Interviewer: What surface of the target does this binder cover?

Designer: A mostly helical patch on a bacterial anti-sigma factor antagonist, where hydrophobic side chains lie among polar and charged ones. The binder is a nanobody. Every structure and every effect on binding here is computed by a predictive model, not measured.

Interviewer: The target sequence is: MAFNIESEIINNAAKLTLIGELDGGTAPLFKEKIEEVAQAEISKLVLMMDQLEYMSSAGLRILVFAKQKMGSGVEIFLVGTQEMVNDTIEQTGLHHSFHLVESYDFHS

The starting nanobody, numbered sequentially rather than by an antibody scheme, is: EVQLVESGGGVVQPGGSLRLSCVASRITLSDEFMAWYRQTPGNQRDWLATIFNDDFIGYADSVKGRFTVSRDNAKNTVYLQMNSLRPEDTALYYCRDLDRGYWGQGTLVTVSS

Folding the sequences together gives this model.
């Protein structure tokens, strides 16, 4: 499955929708989107991951980059992670740095 | 082949300290995400700490403030400094290369009075 990532600013949140497979060849696209939305005045970064079927260590590296780039003033949500992707995140302890949730309400 | 070798385990009294080492062959650890785990018989391996880079190191609540991960690139080695050891820290300790998925064979730490 080809990787696709789209972004939208909703109130004080950046919504990034990740689709397909995130690996060493596609991680630069994810990084570019993180850099782009980091320029906006946001307090939340929301990664819609229910259509992300695979994530390699290259994807983990971009999650680490995002956490450090956004800083302590921005909460980061990983929404709807599939089992294999969730396992990848949890076995590193990285899930302690993010909010793993099933859904996110942009209009609250 | 790539090998991760843990060392530095042993028997210590409660309140004591040990420094574990994880040395890699055939890969350079300086850019790798490296983690420490421990396991008691009959249980899953428990995540303890991960070094993502020098400025991003995570610890499990059970060891935070007592255990410290560090890296010495010149020796291609990752360390786990364990202080204020407790009997419940008794376990087989593993390092893992998270980028490649390799595990070491483990080093035994026994904390008993």
């Amino acid at each position: 499955m080809a990787f696709n990532i789209e972004s939208e600013i909703i109130n004080n949140a950046a919504k990034l929708t990740l689709i397909g497979e995130l690996d060493g060849g596609t991680a630069p696209l994810f990084k570019e989107k993180i850099e782009e939305v980091a320029q906006a005045e946001i307090s939340k970064l929301v990664l819609m991951m229910d259509q992300l079927e695979y994530m390699s260590s290259a994807g983990l590296r971009i999650l680490v980059f995002a956490k450090q780039k956004m800083g302590s003033g921005v909460e980061i949500f990983l929404v709807g992670t599939q089992e294999m992707v969730n396992d990848t995140i949890e076995q590193t302890g990285l899930h302690h740095s993010f909010h793993l949730v099933e859904s996110y309400d942009f209009h609250s | 082949e790539v090998q991760l070798v843990e060392s530095g385990g042993g028997v210590v009294q409660p309140g004591g300290s040990l420094r574990l080492s994880c040395v890699a062959s055939r890969i350079t650890l300086s850019d790798e995400f490296m983690a420490w785990y421990r396991q008691t018989p009959g249980n899953q391996r428990d995540w303890l700490a991960t070094i993502f880079n020098d400025d991003f190191i995570g610890y499990a609540d059970s060891v935070k403030g007592r255990f410290t991960v560090s890296r010495d690139n010149a020796k291609n080695t990752v360390y786990l400094q364990m202080n204020s050891l407790r009997p419940e820290d008794t376990a087989l300790y593993y390092c893992r290369d998270l980028d490649r998925g390799y595990w070491g064979q483990g080093t035994l730490v026994t904390v008993s009075s």

The best design so far serves as the parent sequence for each mutant. In the binder's CDR2 loop, Phe56 rests against the target's Val64, Lys67, Gln68 and Leu94. Does Phe56Trp do anything to binding?

Designer: Yes, it is predicted to weaken it. Tryptophan keeps those neighbours and also reaches the target's Ser97, so the contacts don't explain the loss.

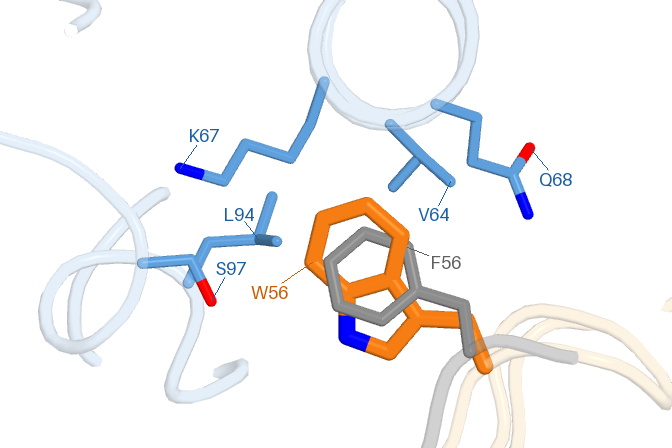
Phe56Trp beside target Val64, Lys67, Gln68, Leu94 and Ser97, with the old side chain gray, the new one orange and target residues blue. In every panel, a dashed line is a polar contact in that particular model; some don't hold up in repeat predictions, and the text doesn't count them.

Interviewer: Binder Phe33, in CDR1, lies against target Leu60, Arg61 and Val64, while Asp55, in CDR2, grazes Gln68. Are Phe33Tyr and Asp55Phe together likely to hurt?

Designer: Yes, badly: the model no longer places the binder reliably. The tyrosine hydroxyl may suit that largely hydrophobic spot poorly, but either swap could be responsible.

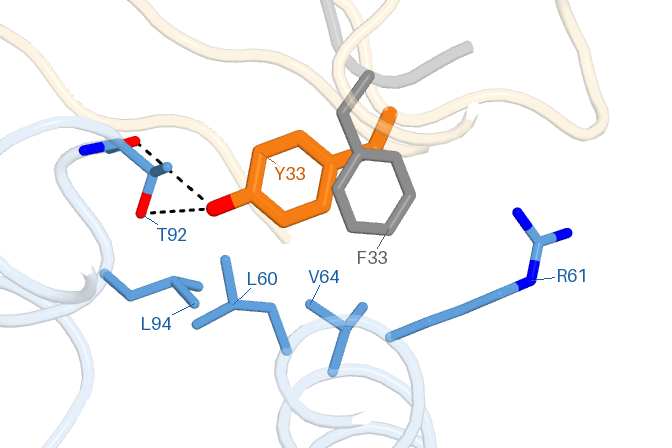
Phe33Tyr with target Leu60, Arg61, Val64, Thr92 and Leu94.

Interviewer: Asp99, in the binder's CDR3, forms a salt bridge with target Arg61. Is binding enhanced by Asp99Tyr?

Designer: No, it is predicted to fall sharply, with no dependable bound structure. Tyrosine is bulky and uncharged, so losing the charge pair is a likely cause.

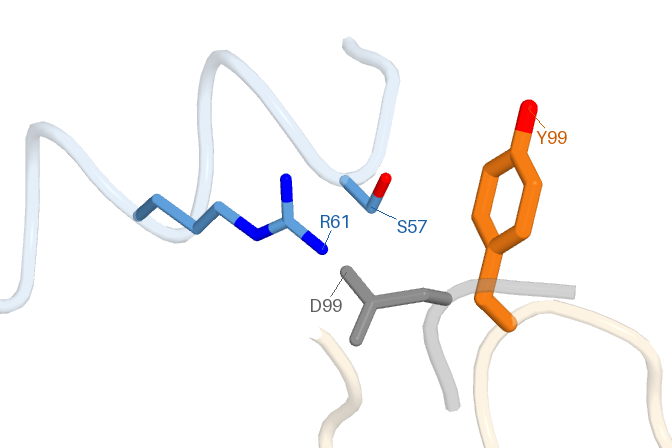
Asp99Tyr with target Ser57 and Arg61.

Interviewer: Do Phe56Tyr and Asp99Gln change anything, at the ring beside target Val64 and the acid paired with Arg61?

Designer: Yes, predicted binding is far weaker and the placement uncertain. Glutamine can hydrogen bond but lacks the charge, which may matter, though the tyrosine could contribute too.

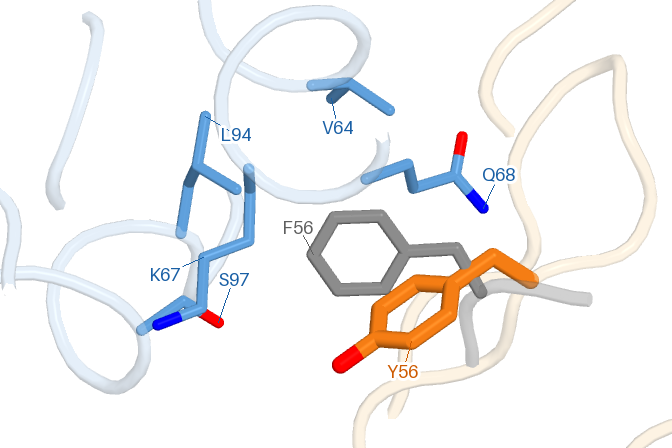
Phe56Tyr, with the mutant laid onto the parent's pose, beside target Val64, Lys67, Gln68, Leu94 and Ser97.

Interviewer: Would Phe33His alone harm the interaction, replacing the ring against target Leu60, Arg61 and Val64?

Designer: Yes, the predicted harm is large, and no convincing complex emerges. Histidine is smaller and more polar, so it probably covers those hydrophobic side chains poorly.

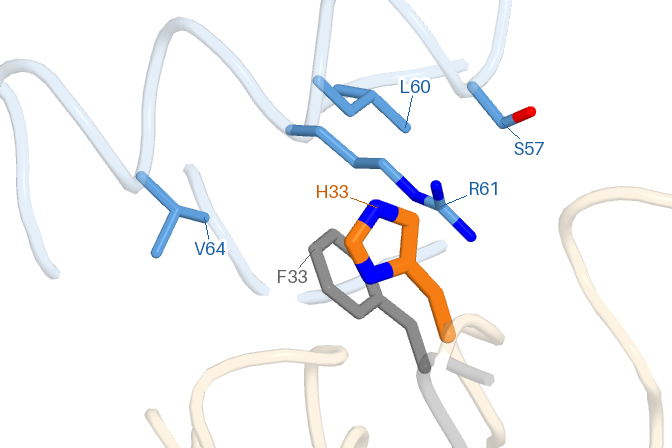
Phe33His with target Ser57, Leu60, Arg61 and Val64.

Interviewer: Binder Leu98, in CDR3, touches target Thr92, next to Asp99 and its salt bridge. Do Leu98Trp and Asp99Thr enhance binding?

Designer: No, it is expected to be greatly diminished, with the pose in doubt. The charge is gone again, and tryptophan may crowd Thr92, but these effects can't be separated.

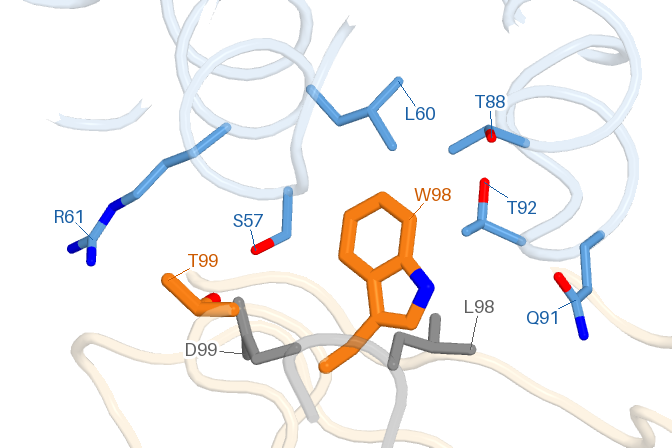
Leu98Trp and Asp99Thr with target Ser57, Leu60, Arg61, Thr88, Gln91 and Thr92.

Interviewer: Binder Asp55 only brushes target Gln68. Does Asp55Ser do anything at all?

Designer: Not really, it is predicted to be neutral. Serine brushes Gln68 too, and binder Phe56 picks up target Ser97. The acid seems dispensable at this edge, so the parent sequence stays.

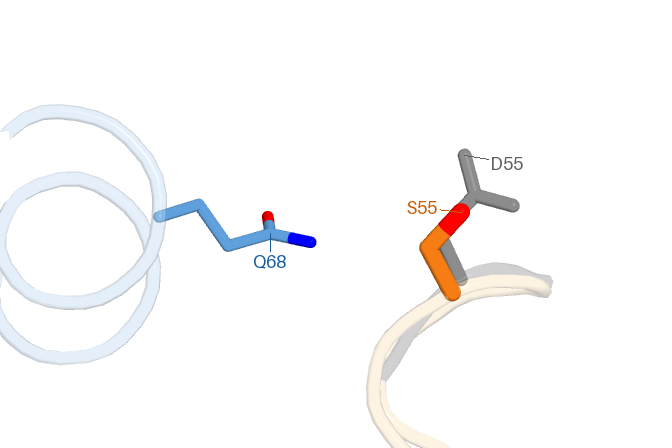
Asp55Ser with target Gln68.

Interviewer: Is Phe56Val likely to hurt, replacing the ring that spans target Val64, Lys67, Gln68 and Leu94?

Designer: Yes, severely in the prediction, which finds no trustworthy way to dock it. Valine may be too short to cover that surface.

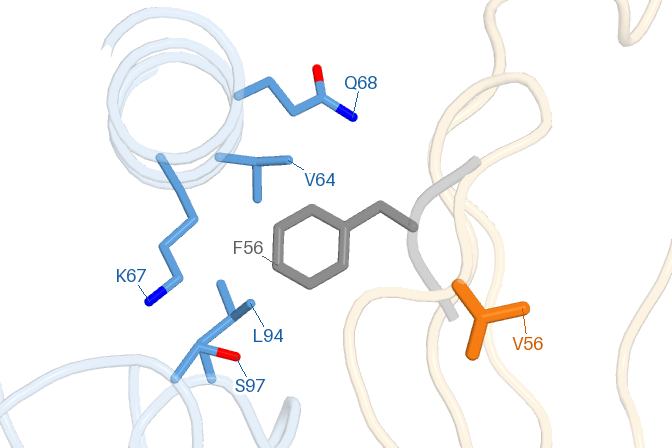
Phe56Val with target Val64, Lys67, Gln68, Leu94 and Ser97.

Interviewer: Binder Phe52, in CDR2, sits against target Val64, Thr92 and Leu94, and Leu98 also meets Thr92. Is binding enhanced by Phe52Trp with Leu98Phe?

Designer: No, it is computed to be much weaker, without a reliable pose. Enlarging both side chains around Thr92 may overfill the space, though neither can be blamed individually.

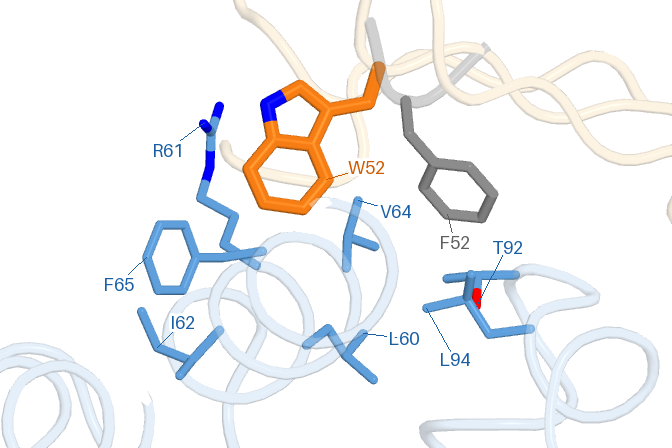
Phe52Trp with target Leu60, Arg61, Val64, Phe65, Thr92 and Leu94.

Interviewer: Gly58, in the binder's CDR2, has no steady contact with the target. Does Gly58Asn make any difference?

Designer: Yes, it greatly strengthens predicted binding, and this mutant becomes the parent sequence. Asparagine hydrogen bonds to the backbone of target Gly93 and to Ser97, and rests against His96. Its amide can both donate and accept hydrogen bonds, probably satisfying polar groups that glycine leaves unused.

Elsewhere, binder Phe56 trades Leu94 for Ser97, Phe33 loses Leu60, and Asp99 gains a backbone hydrogen bond with Ser57.

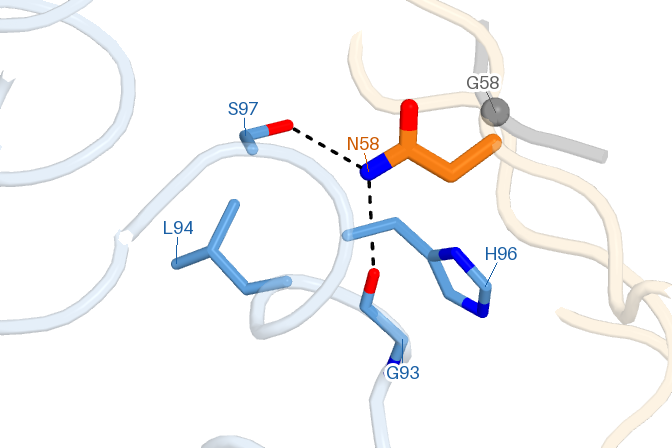
Gly58Asn with target Gly93, Leu94, His96 and Ser97.

Interviewer: Binder Asp31, in CDR1, hydrogen bonds through its backbone to target Arg61, and Phe56 now touches Val64, Lys67, Gln68 and Ser97. Would Asp31Gly with Phe56Leu hurt?

Designer: No, the pair is predicted to help, and both swaps join the parent sequence. Gly31 keeps the backbone bond, which needs no side chain, while Leu56 touches only Val64. Binder Tyr59 gains a backbone hydrogen bond with target His96, and framework Trp47 loses its bond to the Thr92 backbone. The loop may settle better around leucine, but neither swap can claim the credit alone.

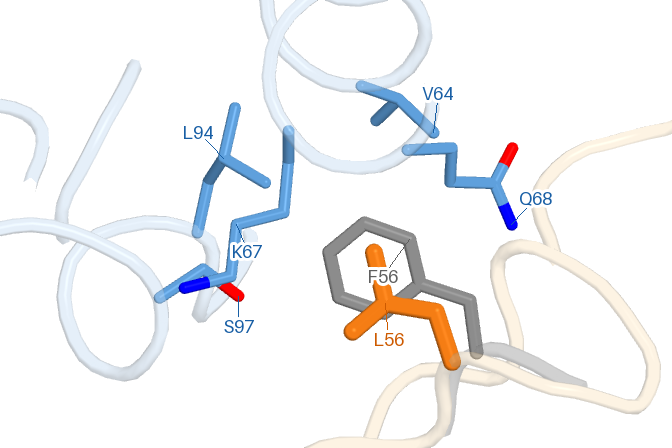
Phe56Leu with target Val64, Lys67, Gln68, Leu94 and Ser97.

Interviewer: In this parent, Phe33 meets target Leu60, Arg61 and Val64, and Phe52 meets Val64 and Leu94. Do Phe33Val and Phe52Trp enhance binding?

Designer: No, predicted binding drops steeply and the binder shifts. Val33 touches only target Ser57, while Trp52 spreads across Leu60, Arg61, Val64, Thr92 and Leu94. Binder Asp54 gains a salt bridge with Arg61 and Asp99 a hydrogen bond to Ser57, but Gly31 loses Arg61, and Trp47 loses Gln91 and His95. Tryptophan seems to enter the space Phe33 vacates without replacing its fit.

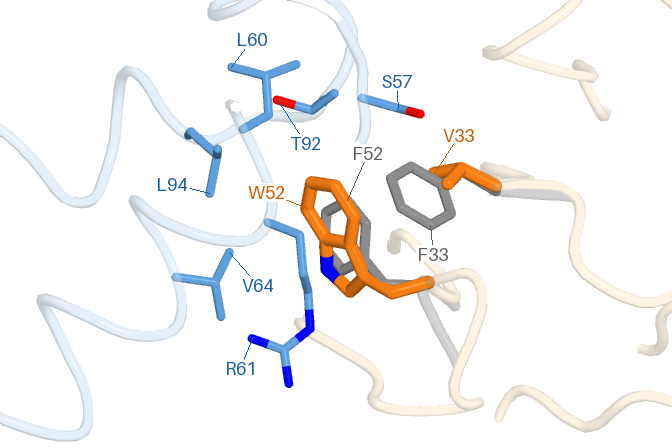
Phe52Trp and Phe33Val, with the old binder laid onto the new pose, beside target Ser57, Leu60, Arg61, Val64, Thr92 and Leu94.

Interviewer: Binder Asn53, in CDR2, hydrogen bonds to target Gln68, next to Phe52 on Val64 and Leu94. Do Phe52Trp and Asn53Thr affect binding?

Designer: Not appreciably in the prediction, so the parent sequence stands. Trp52 adds target Thr92, and Trp47 regains its bond to that residue's backbone but loses His95. Thr53 merely skims Val64 and Gln68, Leu56 leaves Val64, and Asn58 loses its Gly93 bond. Gains and losses may cancel, and tryptophan at 52 can evidently be accommodated.

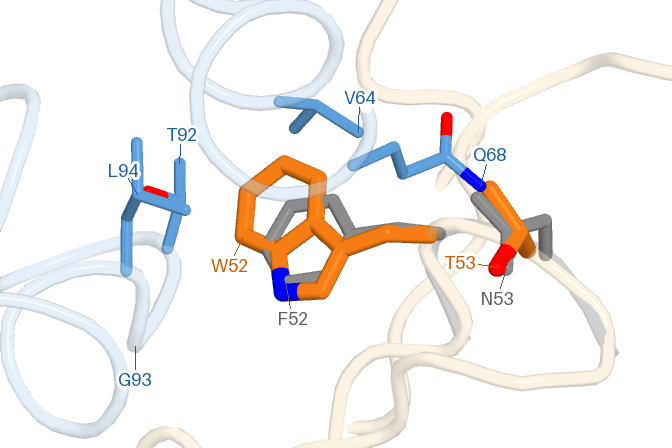
Phe52Trp and Asn53Thr with target Val64, Gln68, Thr92, Gly93 and Leu94.

Interviewer: Gly101, in the binder's CDR3, makes no lasting target contact. Is Gly101Asp likely to hurt?

Designer: No, the modelled interaction stays about the same, and the swap isn't kept. Aspartate finds no partner either, which probably explains it, although binder Trp47 loses target Gln91 and Tyr59 loses its His96 bond.

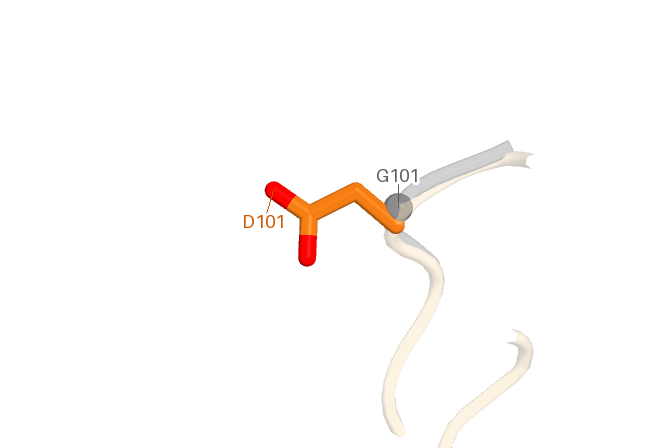
Gly101Asp, with no target residue close enough to be drawn.

Interviewer: Binder Leu56 leans on target Val64. Is binding enhanced by Leu56Ile?

Designer: No, it is predicted to be essentially unaltered, so leucine stays. Isoleucine contacts Lys67 instead, and binder Phe52 gains Gly93. Similar size and hydrophobicity probably make the two interchangeable.

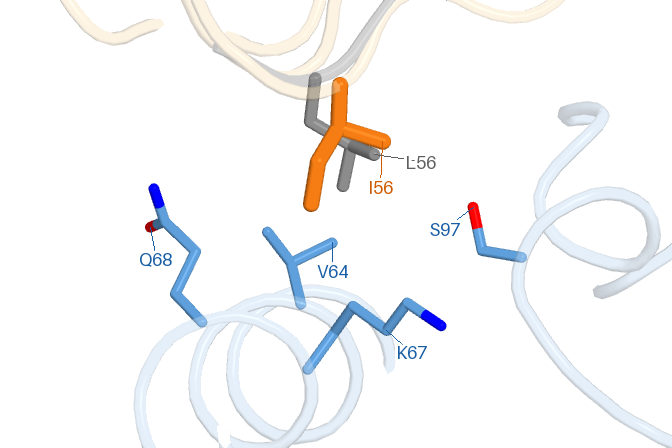
Leu56Ile with target Val64, Lys67, Gln68 and Ser97.

Interviewer: Binder Thr50, in CDR2, hydrogen bonds to the backbone of target Thr92, and Asn53 to Gln68. Do Thr50Ile and Asn53Ile change binding?

Designer: Yes, they are predicted to weaken it greatly, leaving the complex unresolved. Isoleucine's side chain can make neither bond, so polar target groups may be buried without partners. Which swap matters more is unclear.

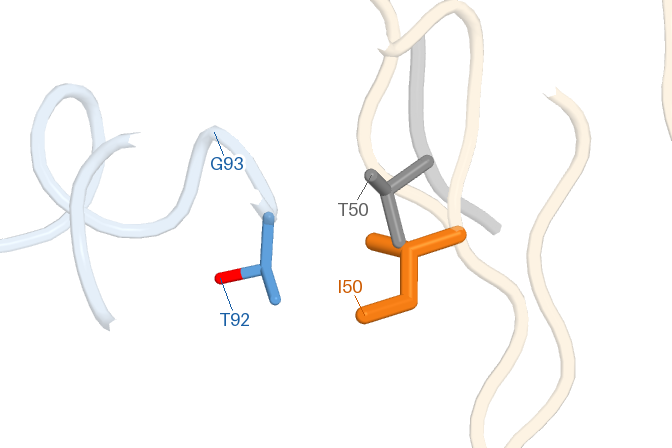
Thr50Ile with target Thr92 and Gly93.

Interviewer: Which design comes out best overall?

Designer: The one carrying Asp31Gly, Phe56Leu and Gly58Asn. It is predicted to bind far better than the start, with a confidently modelled interface. Its sequence is: EVQLVESGGGVVQPGGSLRLSCVASRITLSGEFMAWYRQTPGNQRDWLATIFNDDLINYADSVKGRFTVSRDNAKNTVYLQMNSLRPEDTALYYCRDLDRGYWGQGTLVTVSS

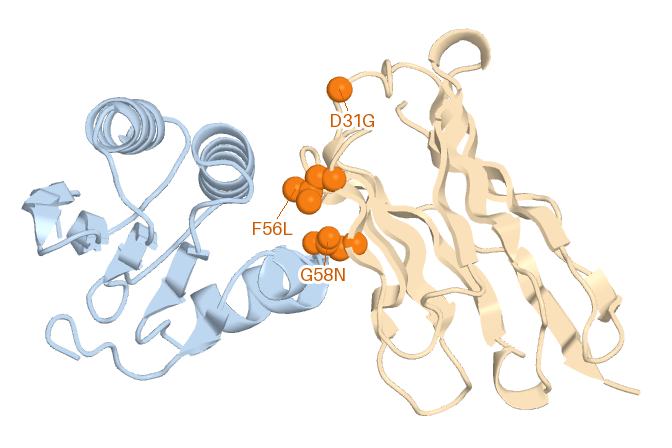
The whole final complex, with the target pale blue, the binder pale orange and side chains that differ from the start as orange spheres.

Interviewer: So what does this target want from a binder?

Designer: The predictions favor hydrophobic cover for the target's Leu60, Val64 and Leu94, supplied by binder Phe33 and Phe52, with a medium-sized aliphatic residue at 56 in the final setting. They favor an acid at binder position 99, facing Arg61.

The target stretch from Gln91 to Ser97 appears to want hydrogen-bond partners, notably Asn58, the clearest single gain, alongside Tyr37, Thr50 and the Tyr59 backbone. Binder Trp47 and Leu98 add packing there, and Asn53 pairs with Gln68.

The predictions argue against a polar ring at 33, removing the charge at 99, and making both 50 and 53 hydrophobic. Tryptophan and valine at 56 also fare poorly in the starting design. Extra contacts alone are no guarantee of better predicted binding.